# Designing a minibinder for a LysM domain protein

The target is a LysM peptidoglycan-binding domain-containing protein from a Chloroflexota bacterium: MGPTGPTPRPSFVPPTPTPAPTFTVYSVASGDNLNSIARKFGTSARSIAYWNRSTYPSLDPESAGYQPNLLKLGWTLFLVPNVILTDDEAPPLPTTEVPADESSEEPTDELPSG

The starting binder has 93 residues: GPDSIAGMTPAAKRFYINDRLQVNIMEALKNTVAYLKKKGLEKKVERIDKMVDKLGEVYVDRLVKLEYKSKRDMDAVIRAAARKLVAEVLAAN

Co-folded model of the target and the binder:
């Protein structure tokens, strides 16, 4: 009965914009680094860098000034607690000499049980 | 190719190694930290956090000096290093 009744959703669905995550706002304090902040919130340094790359170019892997270990006192960071971005969700690590036209990234299998 | 790391800048290499190391450490300590927080032992959680920060820096310094054949090889070495670091932290606490 299902195939001839109301049709299930079409097989093609245009890309839907990813819903905005629920951000936590964190002010960088003395003694902080991305690792300690990431551990505090159950996320990762790469994830925090990703969310803040438009505000702080040193966190943007496509920026000439990419220096993700630089974190300045008084910065305001947006982060998503308990969410660690995968390689598919975060930008690839930059290479300054490779104008790669091959962008076939494999999904990491670290999230399933080890 | 996708496993290649030949074009990585020193800063990108260090950031990648640090990030993967820290994620592996956090995952390995996840249940321990959750338990300590549930029991109200926040000072012990702080001690563990400071040890991870200090030892993590030492381990990253060692790991960045190694030569790796691929991203997969580097990830495997980082995973093993995280296990050793966590064992050290747990033995001290």
């Amino acid at each position: 009965m299902g195939p001839t009744g109301p049709t299930p959703r079409p097989s093609f669905v245009p890309p839907t914009p990813t819903p905005a995550p629920t951000f936590t706002v964190y002010s960088v304090a003395s003694g902080d680094n991305l690792n300690s902040i990431a551990r505090k919130f159950g996320t990762s340094a790469r994830s925090i860098a990703y969310w803040n790359r438009s505000t702080y170019p040193s966190l943007d892997p496509e920026s000439a000034g990419y220096q993700p270990n630089l974190l300045k006192l008084g910065w305001t960071l947006f982060l998503v607690p308990n969410v660690i971005l995968t390689d598919d969700e975060a930008p690839p690590l930059p290479t300054t000499e490779v104008p790669a036209d091959e962008s076939s990234e494999e999904p990491t299998d670290e999230l399933p049980s080890g | 190719g996708p496993d290649s790391i030949a074009g990585m800048t020193p800063a990108a290499k260090r950031f990648y190694i640090n990030d993967r190391l820290q994620v592996n450490i956090m995952e390995a300590l996840k249940n321990t930290v959750a338990y300590l927080k549930k029991k109200g032992l926040e000072k012990k959680v702080e001690r563990i956090d400071k040890m991870v920060d200090k030892l993590g820096e030492v381990y990253v310094d060692r790991l960045v000096k190694l030569e790796y054949k691929s991203k997969r090889d580097m990830d495997a070495v980082i995973r093993a290093a995280a296990r050793k670091l966590v064992a050290e932290v747990l033995a001290a606490n």

The site spans the target's helical residues N35, R39, A45 and R46 and neighbouring loops. The binder's first helix lies across it, its second faces target R39, and its third reaches target D87. All structures and binding effects here are model predictions, so experiments might show something different.

Each round mutates the template, the best binder so far.

## Round 1: R14E

Q: Is the R14E variant predicted to bind less or more avidly than the template?

A: About equally, so the template stays. Neither arginine nor glutamate at this first-helix position holds a steady contact with the target, which may explain why reversing the charge matters little.

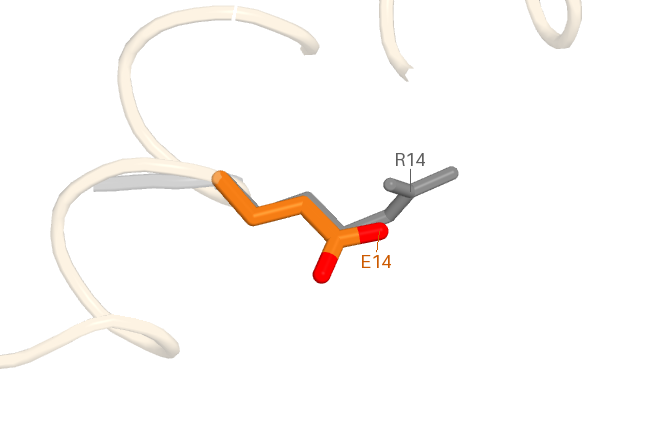
R14E, with the old binder laid onto the new pose and no target residue near enough to draw; close-ups show old side chains gray, new ones orange and target residues blue. Dashes in these pictures mark polar contacts in a single prediction; only those that persist from model to model count as bonds in the text.

## Round 2: Q22N

Q: Is Q22N harmful or helpful to the modelled complex?

A: Helpful, and it becomes the template. In the first helix, glutamine rests against target N35 and hydrogen-bonds to target R39. Asparagine does the same and also hydrogen-bonds to N35, while binder M26 gains contact with R39. The shorter side chain seems to place its amide better between these partners.

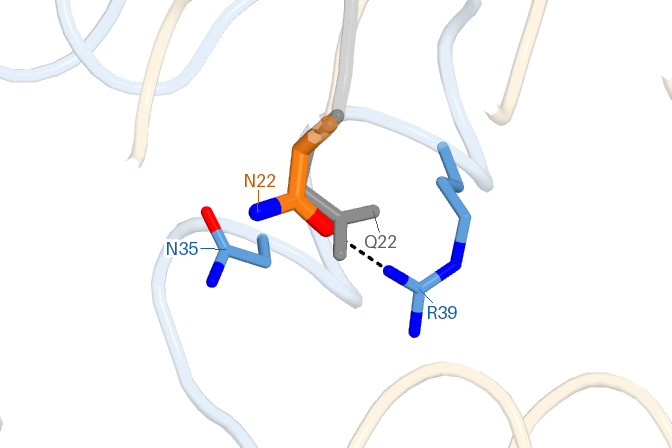
Q22N with target N35 and R39.

## Round 3: Y16N+N22E

Q: Does Y16N+N22E damage the interface?

A: Yes, predicted binding suffers badly, and the pair is dropped. The variant cannot be placed reliably on the target. Binder Y16, in the first helix, has no steady contact in this template, whereas N22 bonds to target N35 and R39. Longer, charged glutamate may fit there poorly, but either mutation could be responsible.

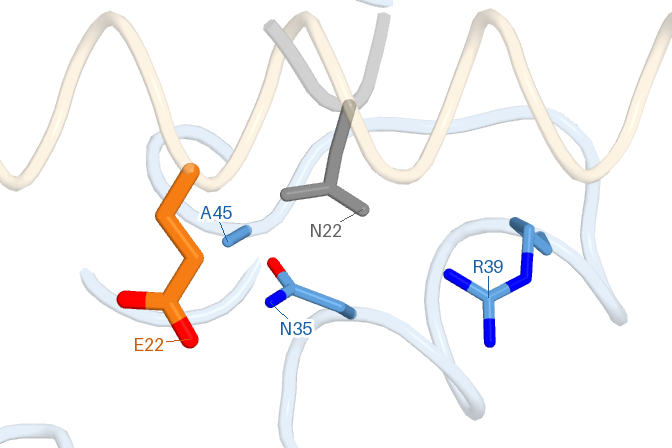
N22E laid onto the earlier design's pose, with target N35, R39 and A45.

## Round 4: E27F+G56S

Q: Would you expect E27F+G56S to help the binder engage the target?

A: No, it should hinder engagement, so the template stands. Phenylalanine in the first helix reaches target I84, where glutamate had no lasting partner. Position 56, in the second helix, makes no steady contact either way. The contacts do not explain the loss.

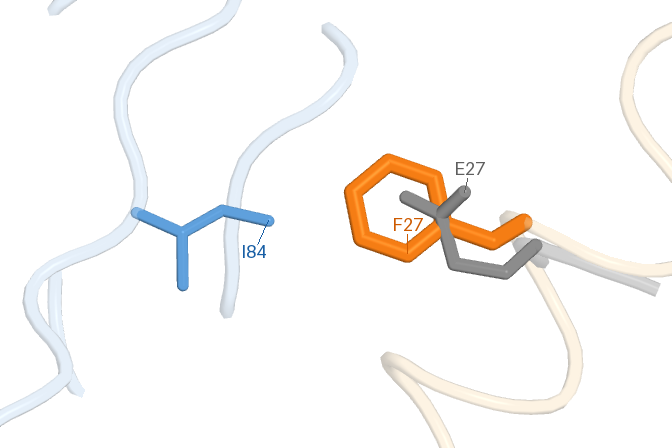
E27F with target I84.

## Round 5: Y16F+R20D

Q: Does Y16F+R20D make a better or a worse binder?

A: A much worse one is predicted, and it is discarded. In the first helix, F16 gains contact with target R46, but D20 loses arginine's salt bridge to target D87. Placing an acid near that aspartate may be costly, though the mutations are not tested separately.

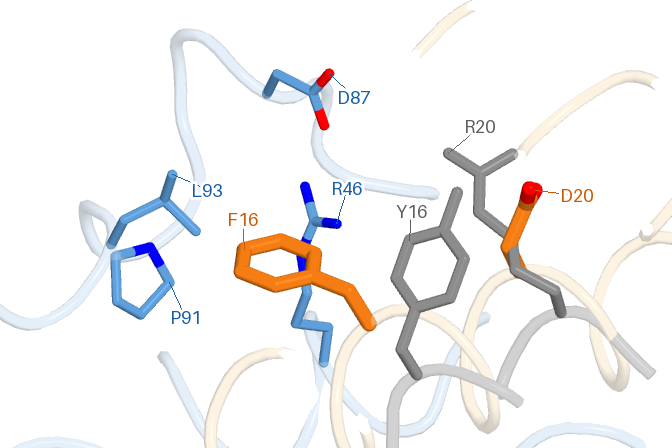
Y16F+R20D with target R46, D87, P91 and L93.

## Round 6: P2R+R14E

Q: Should the P2R+R14E variant bind worse than the template?

A: No, it is predicted to bind better and becomes the template. Neither original residue holds the target. Now R2, in the binder's opening loop, forms a salt bridge with target D88, and E14 hydrogen-bonds to target N69. R14E alone was neutral, which hints at a role for R2, but that test used a different template.

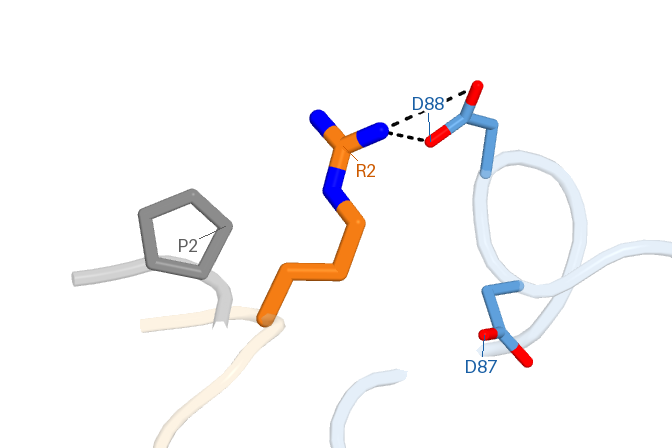
P2R with target D87 and D88.

## Round 7: F15V+D53Y

Q: Is F15V+D53Y expected to bind less or more avidly?

A: Far less avidly, with no dependable binding position, so it is set aside. The first helix's F15 nestles against target A45, R46 and P68, a space valine probably cannot fill. The second helix's D53 hydrogen-bonds to target N33 and pairs with target R39 through a charge that tyrosine lacks. Either loss could matter.

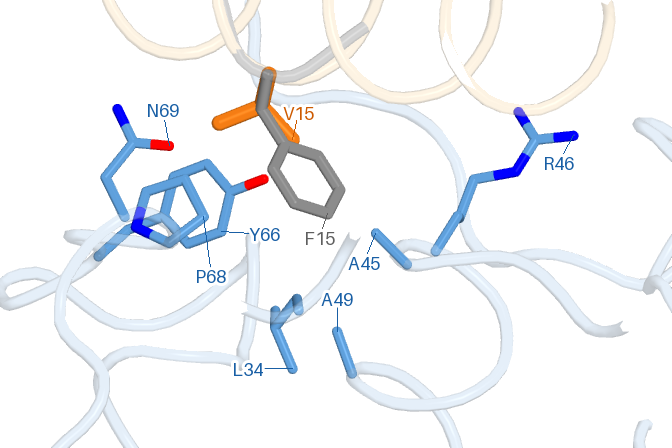
F15V laid onto the earlier design's pose, with target residues including A45, R46 and P68.

## Round 8: N22D+I25V

Q: Is N22D+I25V harmful or helpful in the prediction?

A: Harmful, and the template stays. Aspartate forms a salt bridge with target R39 but gives up asparagine's hydrogen bonds to target N35. Position 25, also in the first helix, has no steady partner either way. Binder F15 and Y16 gain contacts while M26 leaves target G42. The lost hydrogen bonds may outweigh the gains.

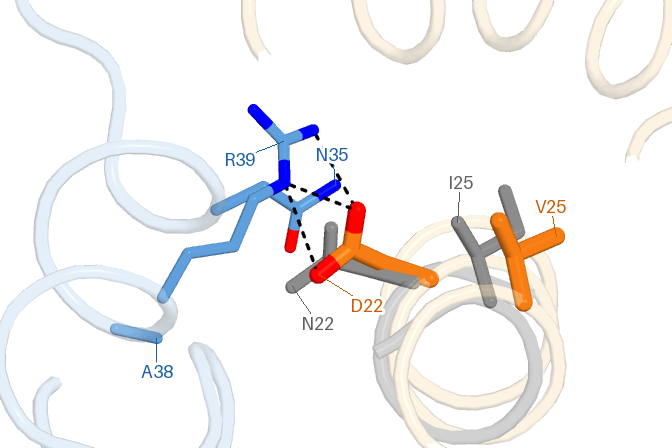
N22D+I25V with target N35, A38 and R39.

## Round 9: N22D+D61N

Q: Does N22D+D61N damage the modelled interface?

A: Yes, binding likely suffers greatly, and the pair is rejected. D22 again trades hydrogen bonds to target N35 for a salt bridge with R39, while second-helix position 61 stays out of contact. The binder shifts: its D19 pairs with target R46, but E14 loses target N69 and M26 loses target G42.

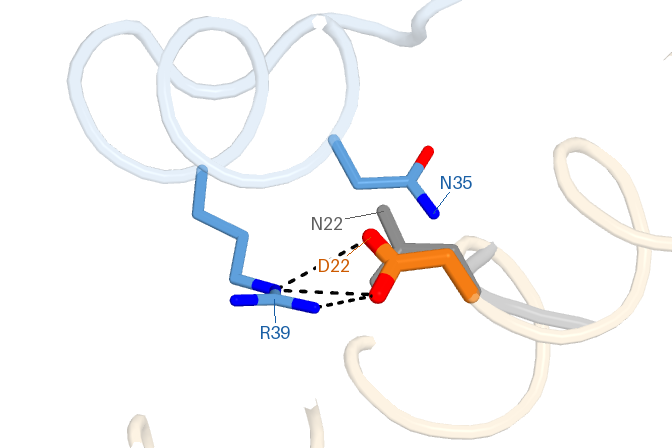
N22D with target N35 and R39, the old binder laid onto the new pose.

## Round 10: R2K+N22Q

Q: Would you expect R2K+N22Q to help engagement?

A: No, it should hinder it severely, so neither mutation is kept. Lysine fails to hold arginine's salt bridge to target D88. Glutamine still bonds to target R39 but no longer to N35, and binder E14, N18 and D19 also lose contacts. This agrees with round 2, although R2K may share the blame.

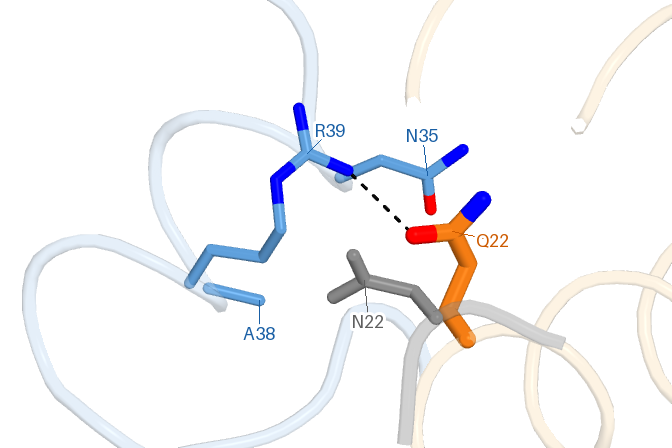
N22Q with target N35, A38 and R39.

## Round 11: N22D

Q: Does N22D alone make a better or a worse binder?

A: A far worse one by prediction, so N22 stays. Despite a salt bridge with target R39, the hydrogen bonds to target N35 vanish, and binder V23 and M26 lose target S44 and G42. Asparagine can both donate and accept hydrogen bonds, whereas charged aspartate only accepts, which plausibly explains the cost.

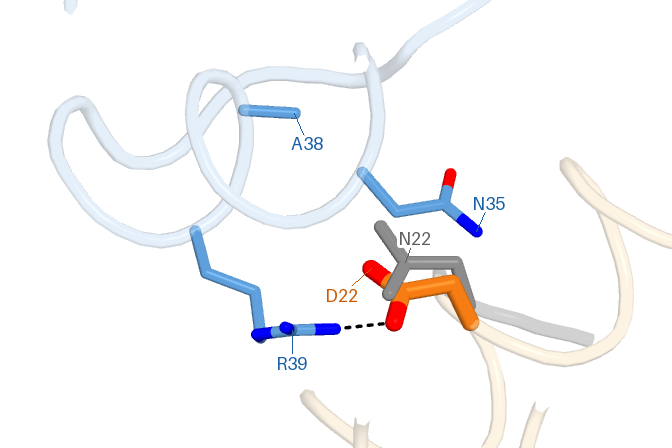
N22D with target N35, A38 and R39.

## Round 12: G1S

Q: Should the G1S variant bind worse than the template?

A: No, predicted binding is about the same, and the template is unchanged. Neither residue at the binder's tip grips the target. Binder Y16 gains target P92 and D19 forms a salt bridge with target R46, while E14 lets go of target N69.

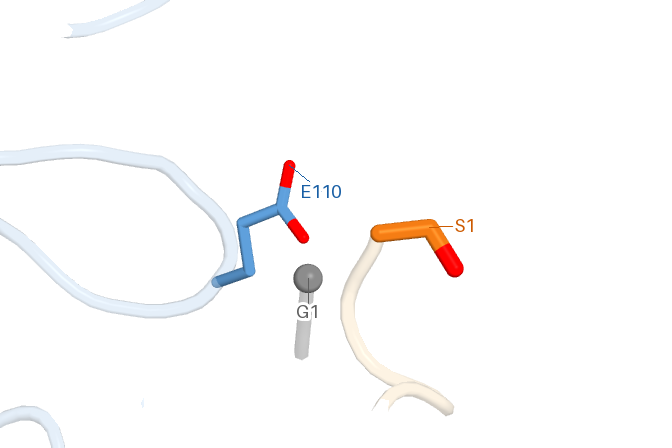
G1S with target E110.

## Round 13: G1S+L41D

Q: Is G1S+L41D predicted to bind less or more avidly?

A: About as avidly, so it is not adopted. Both loop positions lack steady target contacts before and after. Binder R2's salt bridge to target D88 disappears without evident cost, suggesting it is dispensable.

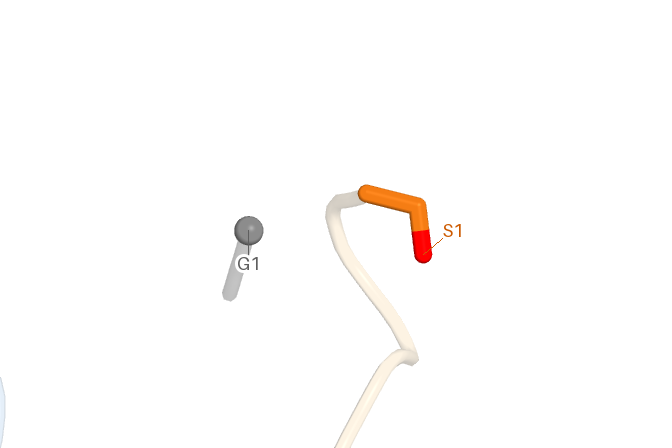
G1S, with no target residue near enough to draw.

## Round 14: T9H+M26Y

Q: Is T9H+M26Y harmful or helpful to the computed complex?

A: Very harmful: no trustworthy arrangement emerges, and the template remains. Binder T9, in the opening loop, lies against target P94 and T95 and makes a backbone hydrogen bond with P94. First-helix M26 covers target R39 and G42. Rigid rings may crowd either spot, but their effects cannot be separated.

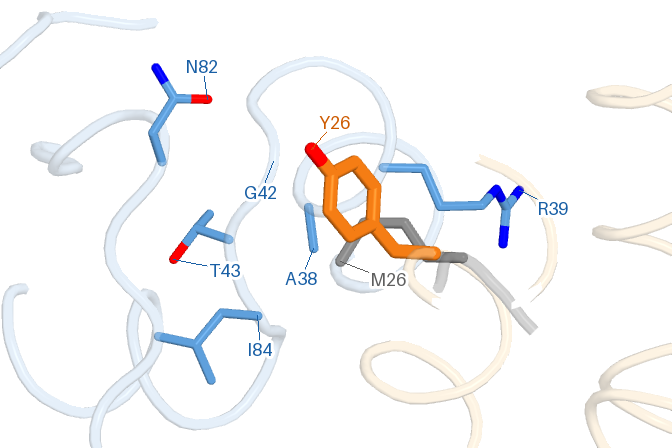
M26Y laid onto the earlier design's pose, with target residues including R39, G42 and I84.

## Round 15: A28G

Q: Does A28G damage the interface?

A: No, predicted binding holds, though the mutation is not carried forward. This first-helix position has no steady target contact as alanine or glycine. Binder E14's bond to target N69 again lapses, so it appears optional.

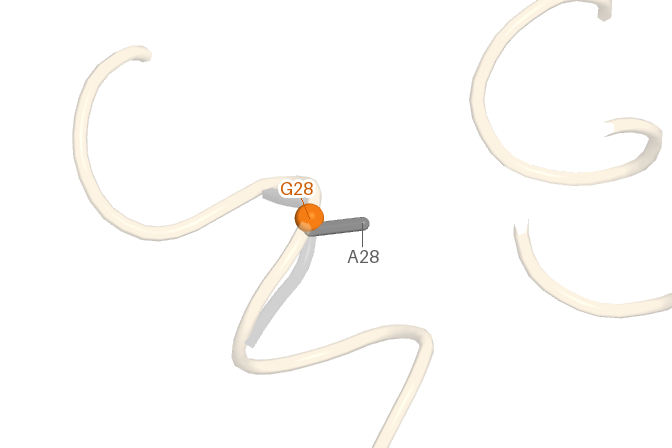
A28G, with no target residue near enough to draw.

## Round 16: D49Q

Q: Would you expect D49Q to help the binder engage the target?

A: No, it should hinder engagement greatly, so D49 stays. This second-helix aspartate forms a salt bridge with target R39. Glutamine still touches and hydrogen-bonds to R39 but offers no charge. Binder R2, V23 and M26 also lose contacts, suggesting that the charge pair steadies the wider interface.

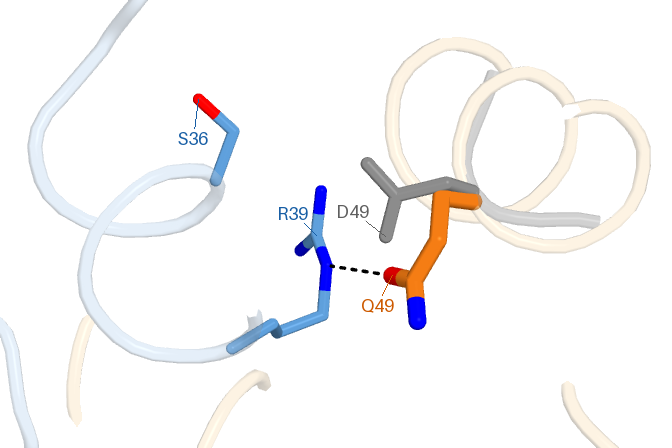
D49Q with target S36 and R39.

## What this target wants

The best design comes from round 6, carries P2R+R14E+Q22N, and is predicted to bind far better than the start: GRDSIAGMTPAAKEFYINDRLNVNIMEALKNTVAYLKKKGLEKKVERIDKMVDKLGEVYVDRLVKLEYKSKRDMDAVIRAAARKLVAEVLAAN

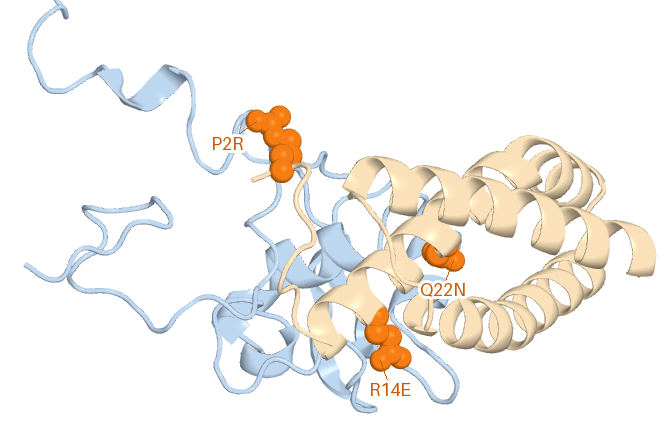
The final complex, with the target pale blue, the binder pale orange and side chains that differ from the start as orange spheres.

The predictions favor a short, neutral amide at binder position 22, bonding to target N35 and R39, and an acid at 49 to pair with R39. Single mutations support both. Charge therefore needs careful placement: beside the same arginine, aspartate suits 49 but not 22.

The modelled interface also uses an aromatic ring at binder 15, a flexible hydrophobic chain at 26, an acid at 53, and threonine at 9 along target P94 and T95, although these were changed only in pairs. Binder N18 and D19 hydrogen-bond to target N35 and the A45 and R46 backbone, and K71 pairs with target D87; none was varied. R2 and E14 help together, yet each one's contact can lapse with little predicted effect.

The predictions argue against glutamine or acids at 22 and against neutralizing 49. Less directly, they discourage shrinking F15, placing an acid at 20, or putting rings at 9, 26 or 53.